# Mutations at a nanobody's interface with a bacterial SRPBCC domain-containing protein

The starting design is a nanobody that sits against a bacterial SRPBCC domain-containing protein through its CDR3 loop.

Target: MKNSHRNSALKIVRKFDVAPEKVFDAFTKPEAMRVWWTSDTEFDIDLKVGGQWTITREENDMTLTMTGEYLEVDPPHRLKYTIAMPQFSPNSDVIMIDIKPDRKGCVVTFVQTGKDIAAELHELPEGAVSESEKGWQQGFDLMAAAWKNKQE

Starting nanobody: AVQLQASGGGFVQPGGSLRLSCAASGFTFSNYAMNWFRQAPGKEREFVSEIRWGDGSTYYADSVKGRFTISRDNSKNTVYLQMNSLRAEDTATYYCAKVSLNYGDFRAIDYWGQGTQVTVSS

A model of the two together, with the target as the first chain:
Amino acid sequence: MKNSHRNSALKIVRKFDVAPEKVFDAFTKPEAMRVWWTSDTEFDIDLKVGGQWTITREENDMTLTMTGEYLEVDPPHRLKYTIAMPQFSPNSDVIMIDIKPDRKGCVVTFVQTGKDIAAELHELPEGAVSESEKGWQQGFDLMAAAWKNKQE
Amino acid sequence: AVQLQASGGGFVQPGGSLRLSCAASGFTFSNYAMNWFRQAPGKEREFVSEIRWGDGSTYYADSVKGRFTISRDNSKNTVYLQMNSLRAEDTATYYCAKVSLNYGDFRAIDYWGQGTQVTVSS
């Protein structure tokens, strides 16, 4: 594949040692989401096709809001939703998550598409990892660490 | 270091016009989307307008559509906001910004200059 920013999408594939349901919950249930979002994040989630989700937190005396709409909800295997920060951009991106069983665990395919991620990837030096990818991967690492600790 | 310097604010009567400028340095200007935000006293900072890199697509908050026009001159590293048909509710400090959204970390990475005050009063 020829690579110098050929795609306008971010794709991450991760293997986890938990059932698909645990991963689905980590994206959709506030109790599980608190594991990998900041501890002061508030959640308002209407988990159905057409339902809205909103998360908020405080930073520097400003309330930050991330919000979107669910497009596909097929627990425990598939989730698709829009994602935006309207305070900073009129744009929305789309997140698509596929969770497939793999032996005792699962393989998760995470894809972000849209104008905001496309702009970030366009500005990226060849071979570099985007800040968005670093952020999502940090969240995935926190999920994995939390699941490992509970097994003990 | 990224520097953004907004200017061109002032006092104007309702229905009047102002043109804001923002001089940028410390990054490859033509590669980044540029934004205007505004903040009135006691209110949260709100999005006003964006101009994208590349084809220069423009976006506007509903409250300013049809009245404000964003533009850029990549040869001068400058973004502009032409504000027409000004109203009292447009009174605010206006900031230009370089914004790179990072959804995975729930942060907007941005750089702000000093704002420029726009006051619309009769």
């Amino acid at each position: 594949m020829k690579n110098s920013h050929r795609n306008s999408a971010l794709k991450i594939v991760r293997k986890f040692d938990v059932a698909p349901e645990k991963v689905f919950d980590a994206f959709t249930k506030p109790e599980a989401m608190r594991v990998w979002w900041t501890s002061d994040t508030e959640f308002d989630i209407d988990l159905k096709v057409g339902g809205q989700w909103t998360i908020t937190r405080e930073e520097n005396d400003m309330t930050l809001t991330m919000t979107g709409e669910y497009l596909e909800v097929d627990p425990p295997h598939r989730l698709k939703y829009t994602i935006a920060m309207p305070q900073f951009s009129p744009n929305s991106d789309v997140i698509m998550i596929d969770i497939k069983p793999d032996r005792k665990g699962c393989v998760v395919t995470f894809v972000q598409t849209g104008k905001d991620i496309a702009a970030e990837l366009h500005e990226l030096p060849e071979g570099a990892v985007s800040e968005s990818e670093k952020g999502w991967q940090q969240g995935f690492d926190l999920m994995a660490a939390a699941w490992k600790n509970k097994q003990e | 270091a990224v520097q953004l310097q907004a200017s061109g604010g002032g006092f104007v009567q309702p229905g009047g016009s102002l043109r804001l400028s923002c001089a940028a340095s410390g990054f490859t200007f033509s590669n980044y989307a540029m934004n205007w935000f505004r903040q009135a006293p006691g209110k949260e900072r709100e999005f006003v307008s964006e101009i994208r890199w590349g084809d220069g697509s423009t976006y506007y908050a509903d409250s300013v559509k049809g009245r404000f026009t964003i533009s850029r001159d990549n040869s001068k590293n400058t973004v502009y906001l032409q504000m027409n048909s000004l109203r009292a509710e447009d009174t605010a400090t206006y900031y230009c910004a370089k914004v790179s959204l990072n959804y995975g970390d729930f942060r907007a990475i941005d750089y702000w200059g000093q704002g420029t005050q726009v006051t619309v009063s009769s």

Numbering is sequential along each chain and follows no antibody scheme. Binder Tyr103 lies against target Met66, Ile83, Ala84 and Met85 and hydrogen-bonds to Asp116. Binder Phe106 occupies a largely hydrophobic target patch that includes Trp37, Ile55, Leu64 and Met66, while binder Val99, Leu101 and Ala108 gather around target Phe88. All structures and binding changes are computed, with no measurement to confirm them. Each mutant derives from the parent sequence, the best design up to that point.

## Tyr103Leu

Tyr103Leu in CDR3 weakens predicted binding. Leucine lacks both the aromatic ring and the hydroxyl that can bond to target Asp116. These losses may explain the result, but the mutant cannot be placed reliably, so its contacts are unknown.

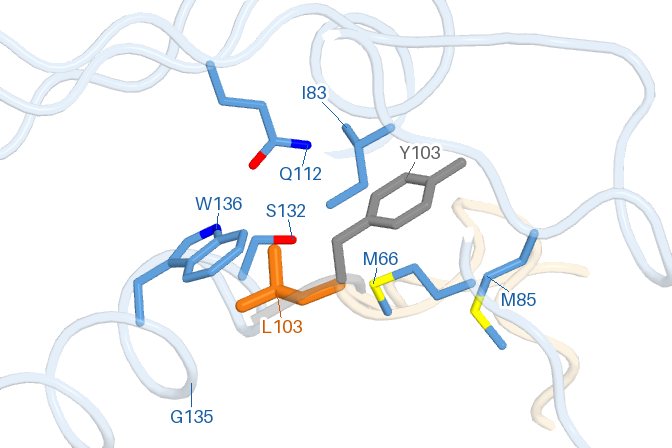
Tyr103Leu overlaid on the parent's pose, with the old side chain gray, the new one orange, and target residues including Met66, Ile83 and Met85 blue. Each close-up shows one of several predicted models, with close polar atoms joined by dashes; the text goes by what most predictions agree on, which may be fewer bonds.

## Asn31Asp and Asn102Tyr

With Asn31Asp and Asn102Tyr, predicted binding is stronger. CDR1 position 31, previously without a stable partner, gains a backbone hydrogen bond to target His122. In CDR3, Tyr102 gives up asparagine's hydrogen bond to the target Glu131 backbone but spans Glu120 and Glu131. Either mutation could be responsible, and both enter the parent sequence.

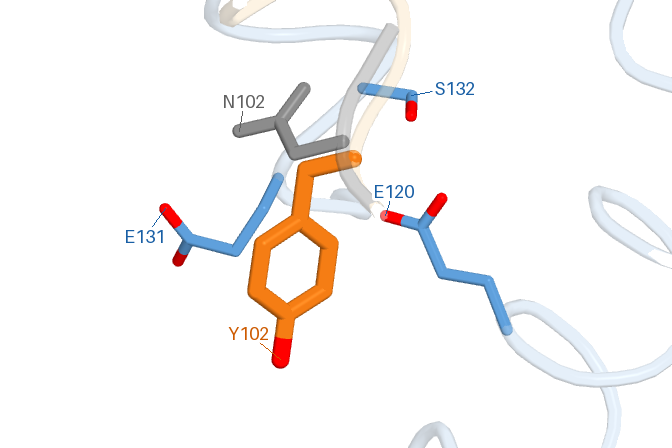
Asn102Tyr beside target Glu120, Glu131 and Ser132.

## Asp105Glu

Predicted binding is weaker for Asp105Glu. The longer CDR3 side chain keeps a negative charge near target Glu131, so any repulsion probably persists. The nanobody shifts, and its Asp31 moves from target His122 to Ser89 and Pro90.

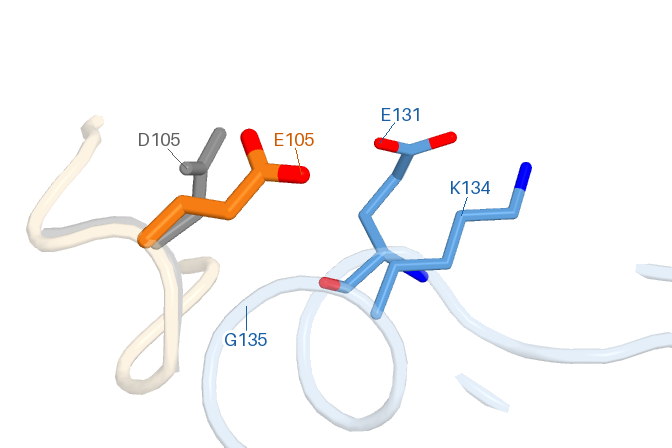
Asp105Glu near target Glu131, Lys134 and Gly135.

## Tyr59Asn

The CDR2 mutation Tyr59Asn strengthens predicted binding and is carried forward. Tyrosine rests against target Lys115, whereas the smaller, polar asparagine only grazes the target loop at Pro90 and Asn91. These contacts do not explain the gain.

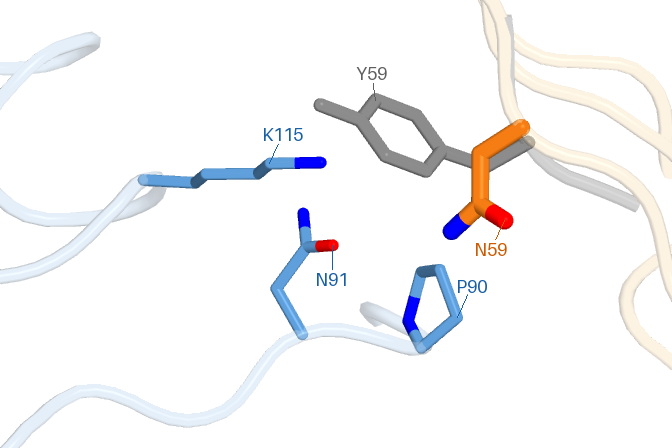
Tyr59Asn with target Pro90, Asn91 and Lys115.

## Val99Ile

Val99Ile gives stronger predicted binding and joins the parent sequence. Both side chains meet target Phe88 from the base of CDR3. Isoleucine's extra carbon plausibly fills the space beside that ring better while preserving valine's branching near the backbone.

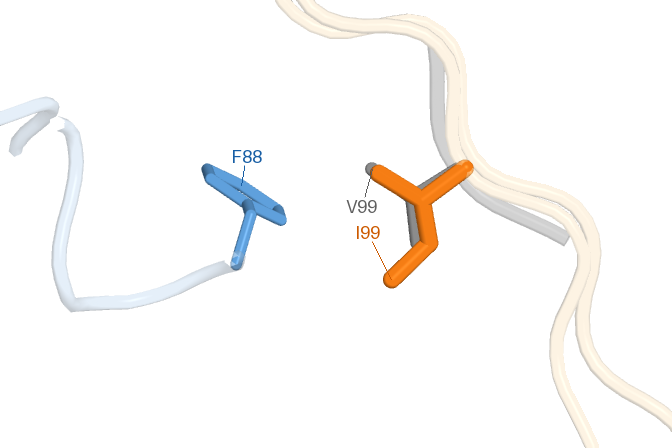
Val99Ile beside target Phe88.

## Asp31Trp and Leu101Tyr

Together, Asp31Trp and Leu101Tyr make predicted binding much weaker. Binder position 31 loses a salt bridge to target Lys2 and its backbone bond to His122, and tryptophan makes only glancing contacts. Binder Tyr101 retains target Met85 and Phe88 and adds Leu64, but the nanobody is displaced. Added bulk at either site may be responsible.

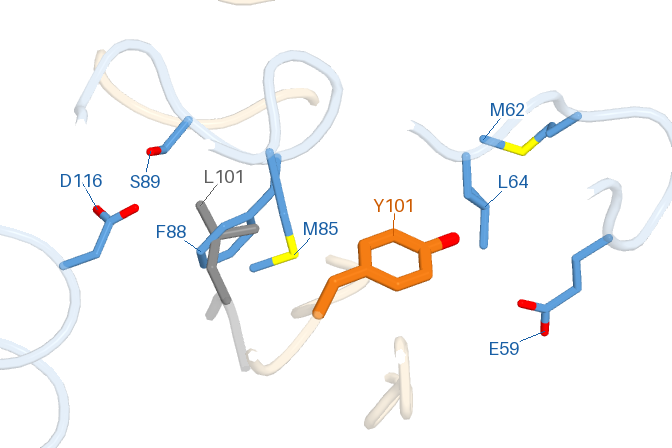
Leu101Tyr among target residues including Leu64, Met85 and Phe88.

## Tyr32His and Arg107Phe

The mutant carrying Tyr32His and Arg107Phe has much weaker predicted binding. In CDR1, histidine keeps tyrosine's contact with target Glu123 and adds a hydrogen bond. In CDR3, phenylalanine forfeits arginine's salt bridge to target Glu131 and merely brushes Arg57, Glu59 and Met85. The lost charge pair is a plausible cause, although neither mutation is tested alone.

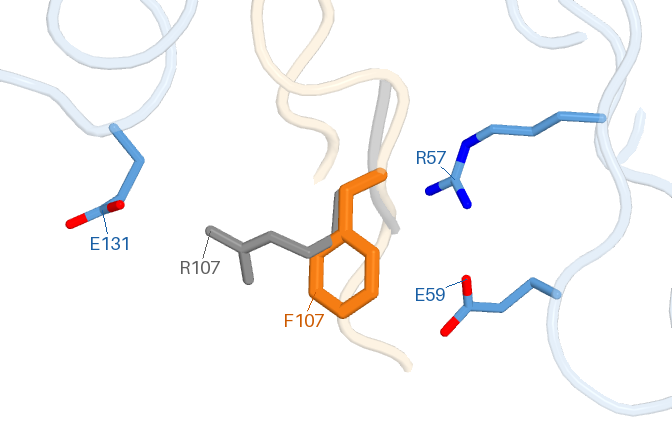
Arg107Phe with target Arg57, Glu59 and Glu131.

## Phe106Leu

Phe106Leu leaves predicted binding weaker. Leucine preserves the backbone hydrogen bond to target Arg57 and still meets Ile55, Leu64, Met66 and Met85, but no longer reaches Trp37, Thr56 or Thr65. This patch appears to need the breadth of a ring as well as hydrophobicity.

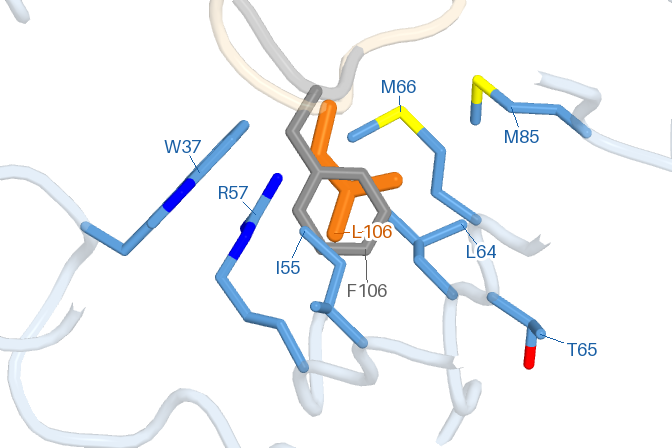
Phe106Leu among target residues including Trp37, Ile55 and Met66.

## Ile99Leu and Gly104Asn

Predicted binding is much weaker with Ile99Leu and Gly104Asn. Leucine still touches target Phe88. Asparagine meets target Gly135 and Trp136, but glycine's backbone hydrogen bond to Ser132 disappears and the nanobody moves. A side chain may crowd this target helix, though leucine's different branching could also contribute.

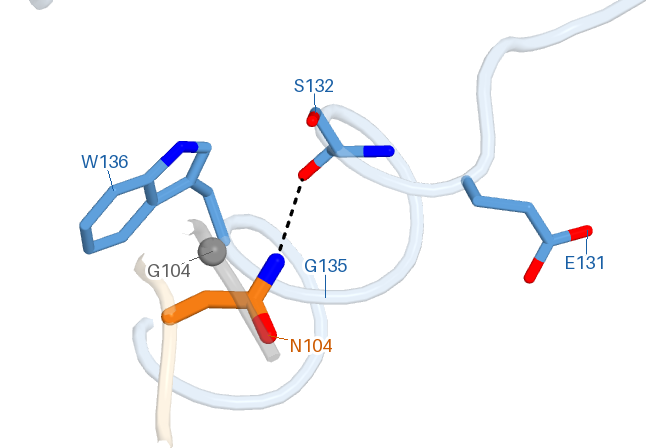
Gly104Asn beside target Glu131, Ser132, Gly135 and Trp136.

## Ser30Leu and Leu101Lys

Combining Ser30Leu with Leu101Lys greatly weakens predicted binding. In the parent sequence, Ser30 has no consistent partner, while Leu101 lies against target Met85 and Phe88. A charge would probably suit that nonpolar surface poorly, but the mutant's placement is too uncertain to assign a cause.

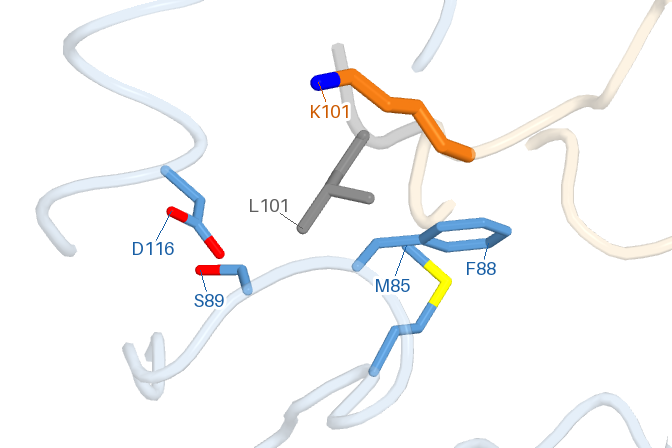
Leu101Lys with target Met85, Phe88, Ser89 and Asp116.

## Tyr32Pro

For Tyr32Pro, predicted binding is much weaker. Contact with target Glu123 vanishes, as do the bonds from binder Asp31 to target His122 and binder Arg52 to target Lys115. Proline restricts the backbone, so a distorted CDR1 could account for these wider losses.

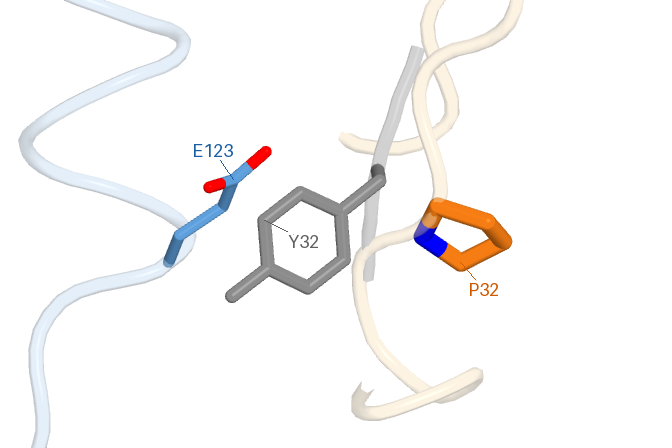
Tyr32Pro with target Glu123.

## Asp110Val

Asp110Val in CDR3 gives weaker predicted binding. Valine touches target Phe88 just as aspartate does, while binder Leu101 loses contact with target Met85. The effect may be indirect, through the shape of the loop.

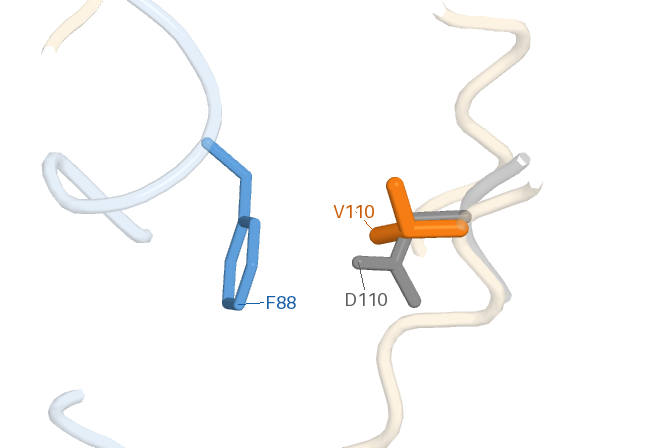
Asp110Val beside target Phe88.

## Trp53Gly and Ile99Val

Pairing Trp53Gly with the reversion Ile99Val makes predicted binding much weaker. The CDR2 tryptophan lies along target Ala118, Ala119 and His122 and hydrogen-bonds to the histidine, whereas glycine keeps none of these contacts. Valine still meets target Phe88, but the nanobody changes position and its Glu50 loses a hydrogen bond to target Asn91.

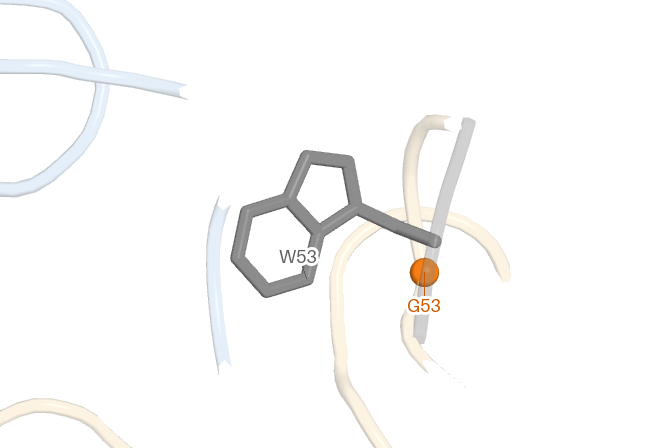
Trp53Gly with the parent overlaid on the mutant's pose and no target residue near enough to draw.

## Trp53Gly

Trp53Gly alone weakens predicted binding. Glycine only skims target His122, and the hydrogen bonds from binder Asp31 and Ser100 to the same helix are lost, suggesting that the indole steadies its neighbours. The drop is smaller than in the double mutant, consistent with isoleucine's advantage over valine at binder position 99.

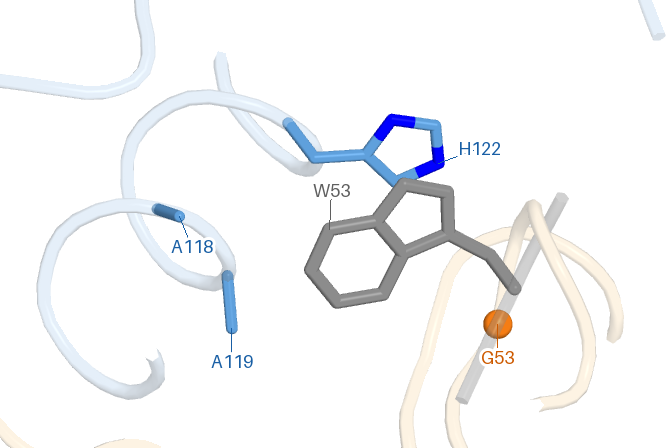
Trp53Gly with target Ala118, Ala119 and His122.

## Phe106Val

Predicted binding becomes much weaker with Phe106Val. Valine retains target Trp37, Arg57 and Met66 but loses the rest of the patch, including Ile55, Leu64 and Met85, and the nanobody settles differently. The order of phenylalanine, then leucine, then valine suggests that filling this site matters.

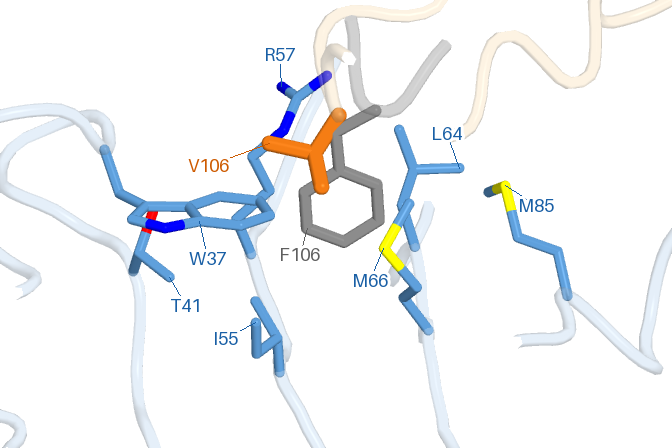
Phe106Val among target residues including Trp37, Arg57 and Met66.

## Tyr102Glu

Tyr102Glu results in weaker predicted binding. A neutral ring against target Glu120 and Glu131 gives way to a negative charge near both. Repulsion is a likely reason for the accompanying shift, which separates binder Tyr32 from target Glu123 and binder Phe37 from target Phe88.

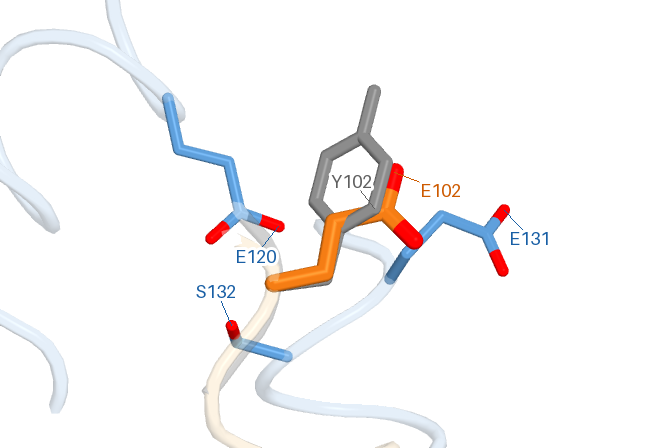
Tyr102Glu beside target Glu120, Glu131 and Ser132.

## The resulting design and the target's preferences

The best design carries Asn31Asp, Tyr59Asn, Val99Ile and Asn102Tyr. Its predicted binding is much stronger than the starting design's, and its interface is modelled with moderate confidence.

Final nanobody: AVQLQASGGGFVQPGGSLRLSCAASGFTFSDYAMNWFRQAPGKEREFVSEIRWGDGSTNYADSVKGRFTISRDNSKNTVYLQMNSLRAEDTATYYCAKISLYYGDFRAIDYWGQGTQVTVSS

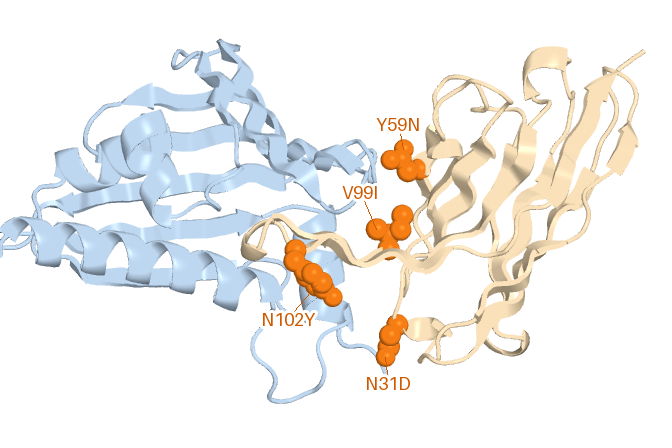
The final complex, with the target pale blue, the binder pale orange and side chains that differ from the start as orange spheres.

The predictions favor an interface carried by CDR3, with large aromatic residues, Tyr103 and Phe106, on the hydrophobic surface around target Met66 and Met85. Beside target Phe88, they favor isoleucine at binder position 99. Along the target helix from Lys115 to Glu123, they favor the rings of binder Tyr32, Trp53 and Tyr102. Binder Asp31 and Arg107 supply complementary charges, Leu101 a nonpolar contact and Gly104 a close backbone approach, although the evidence for these comes only from paired mutations. Binder Asn59 and Asp110 are preferred for less clear reasons.

The predictions argue against shrinking the binder's aromatic residues at 53, 103 and 106, introducing proline at 32, or placing glutamate at 102 or 105, near the target's acidic Glu131.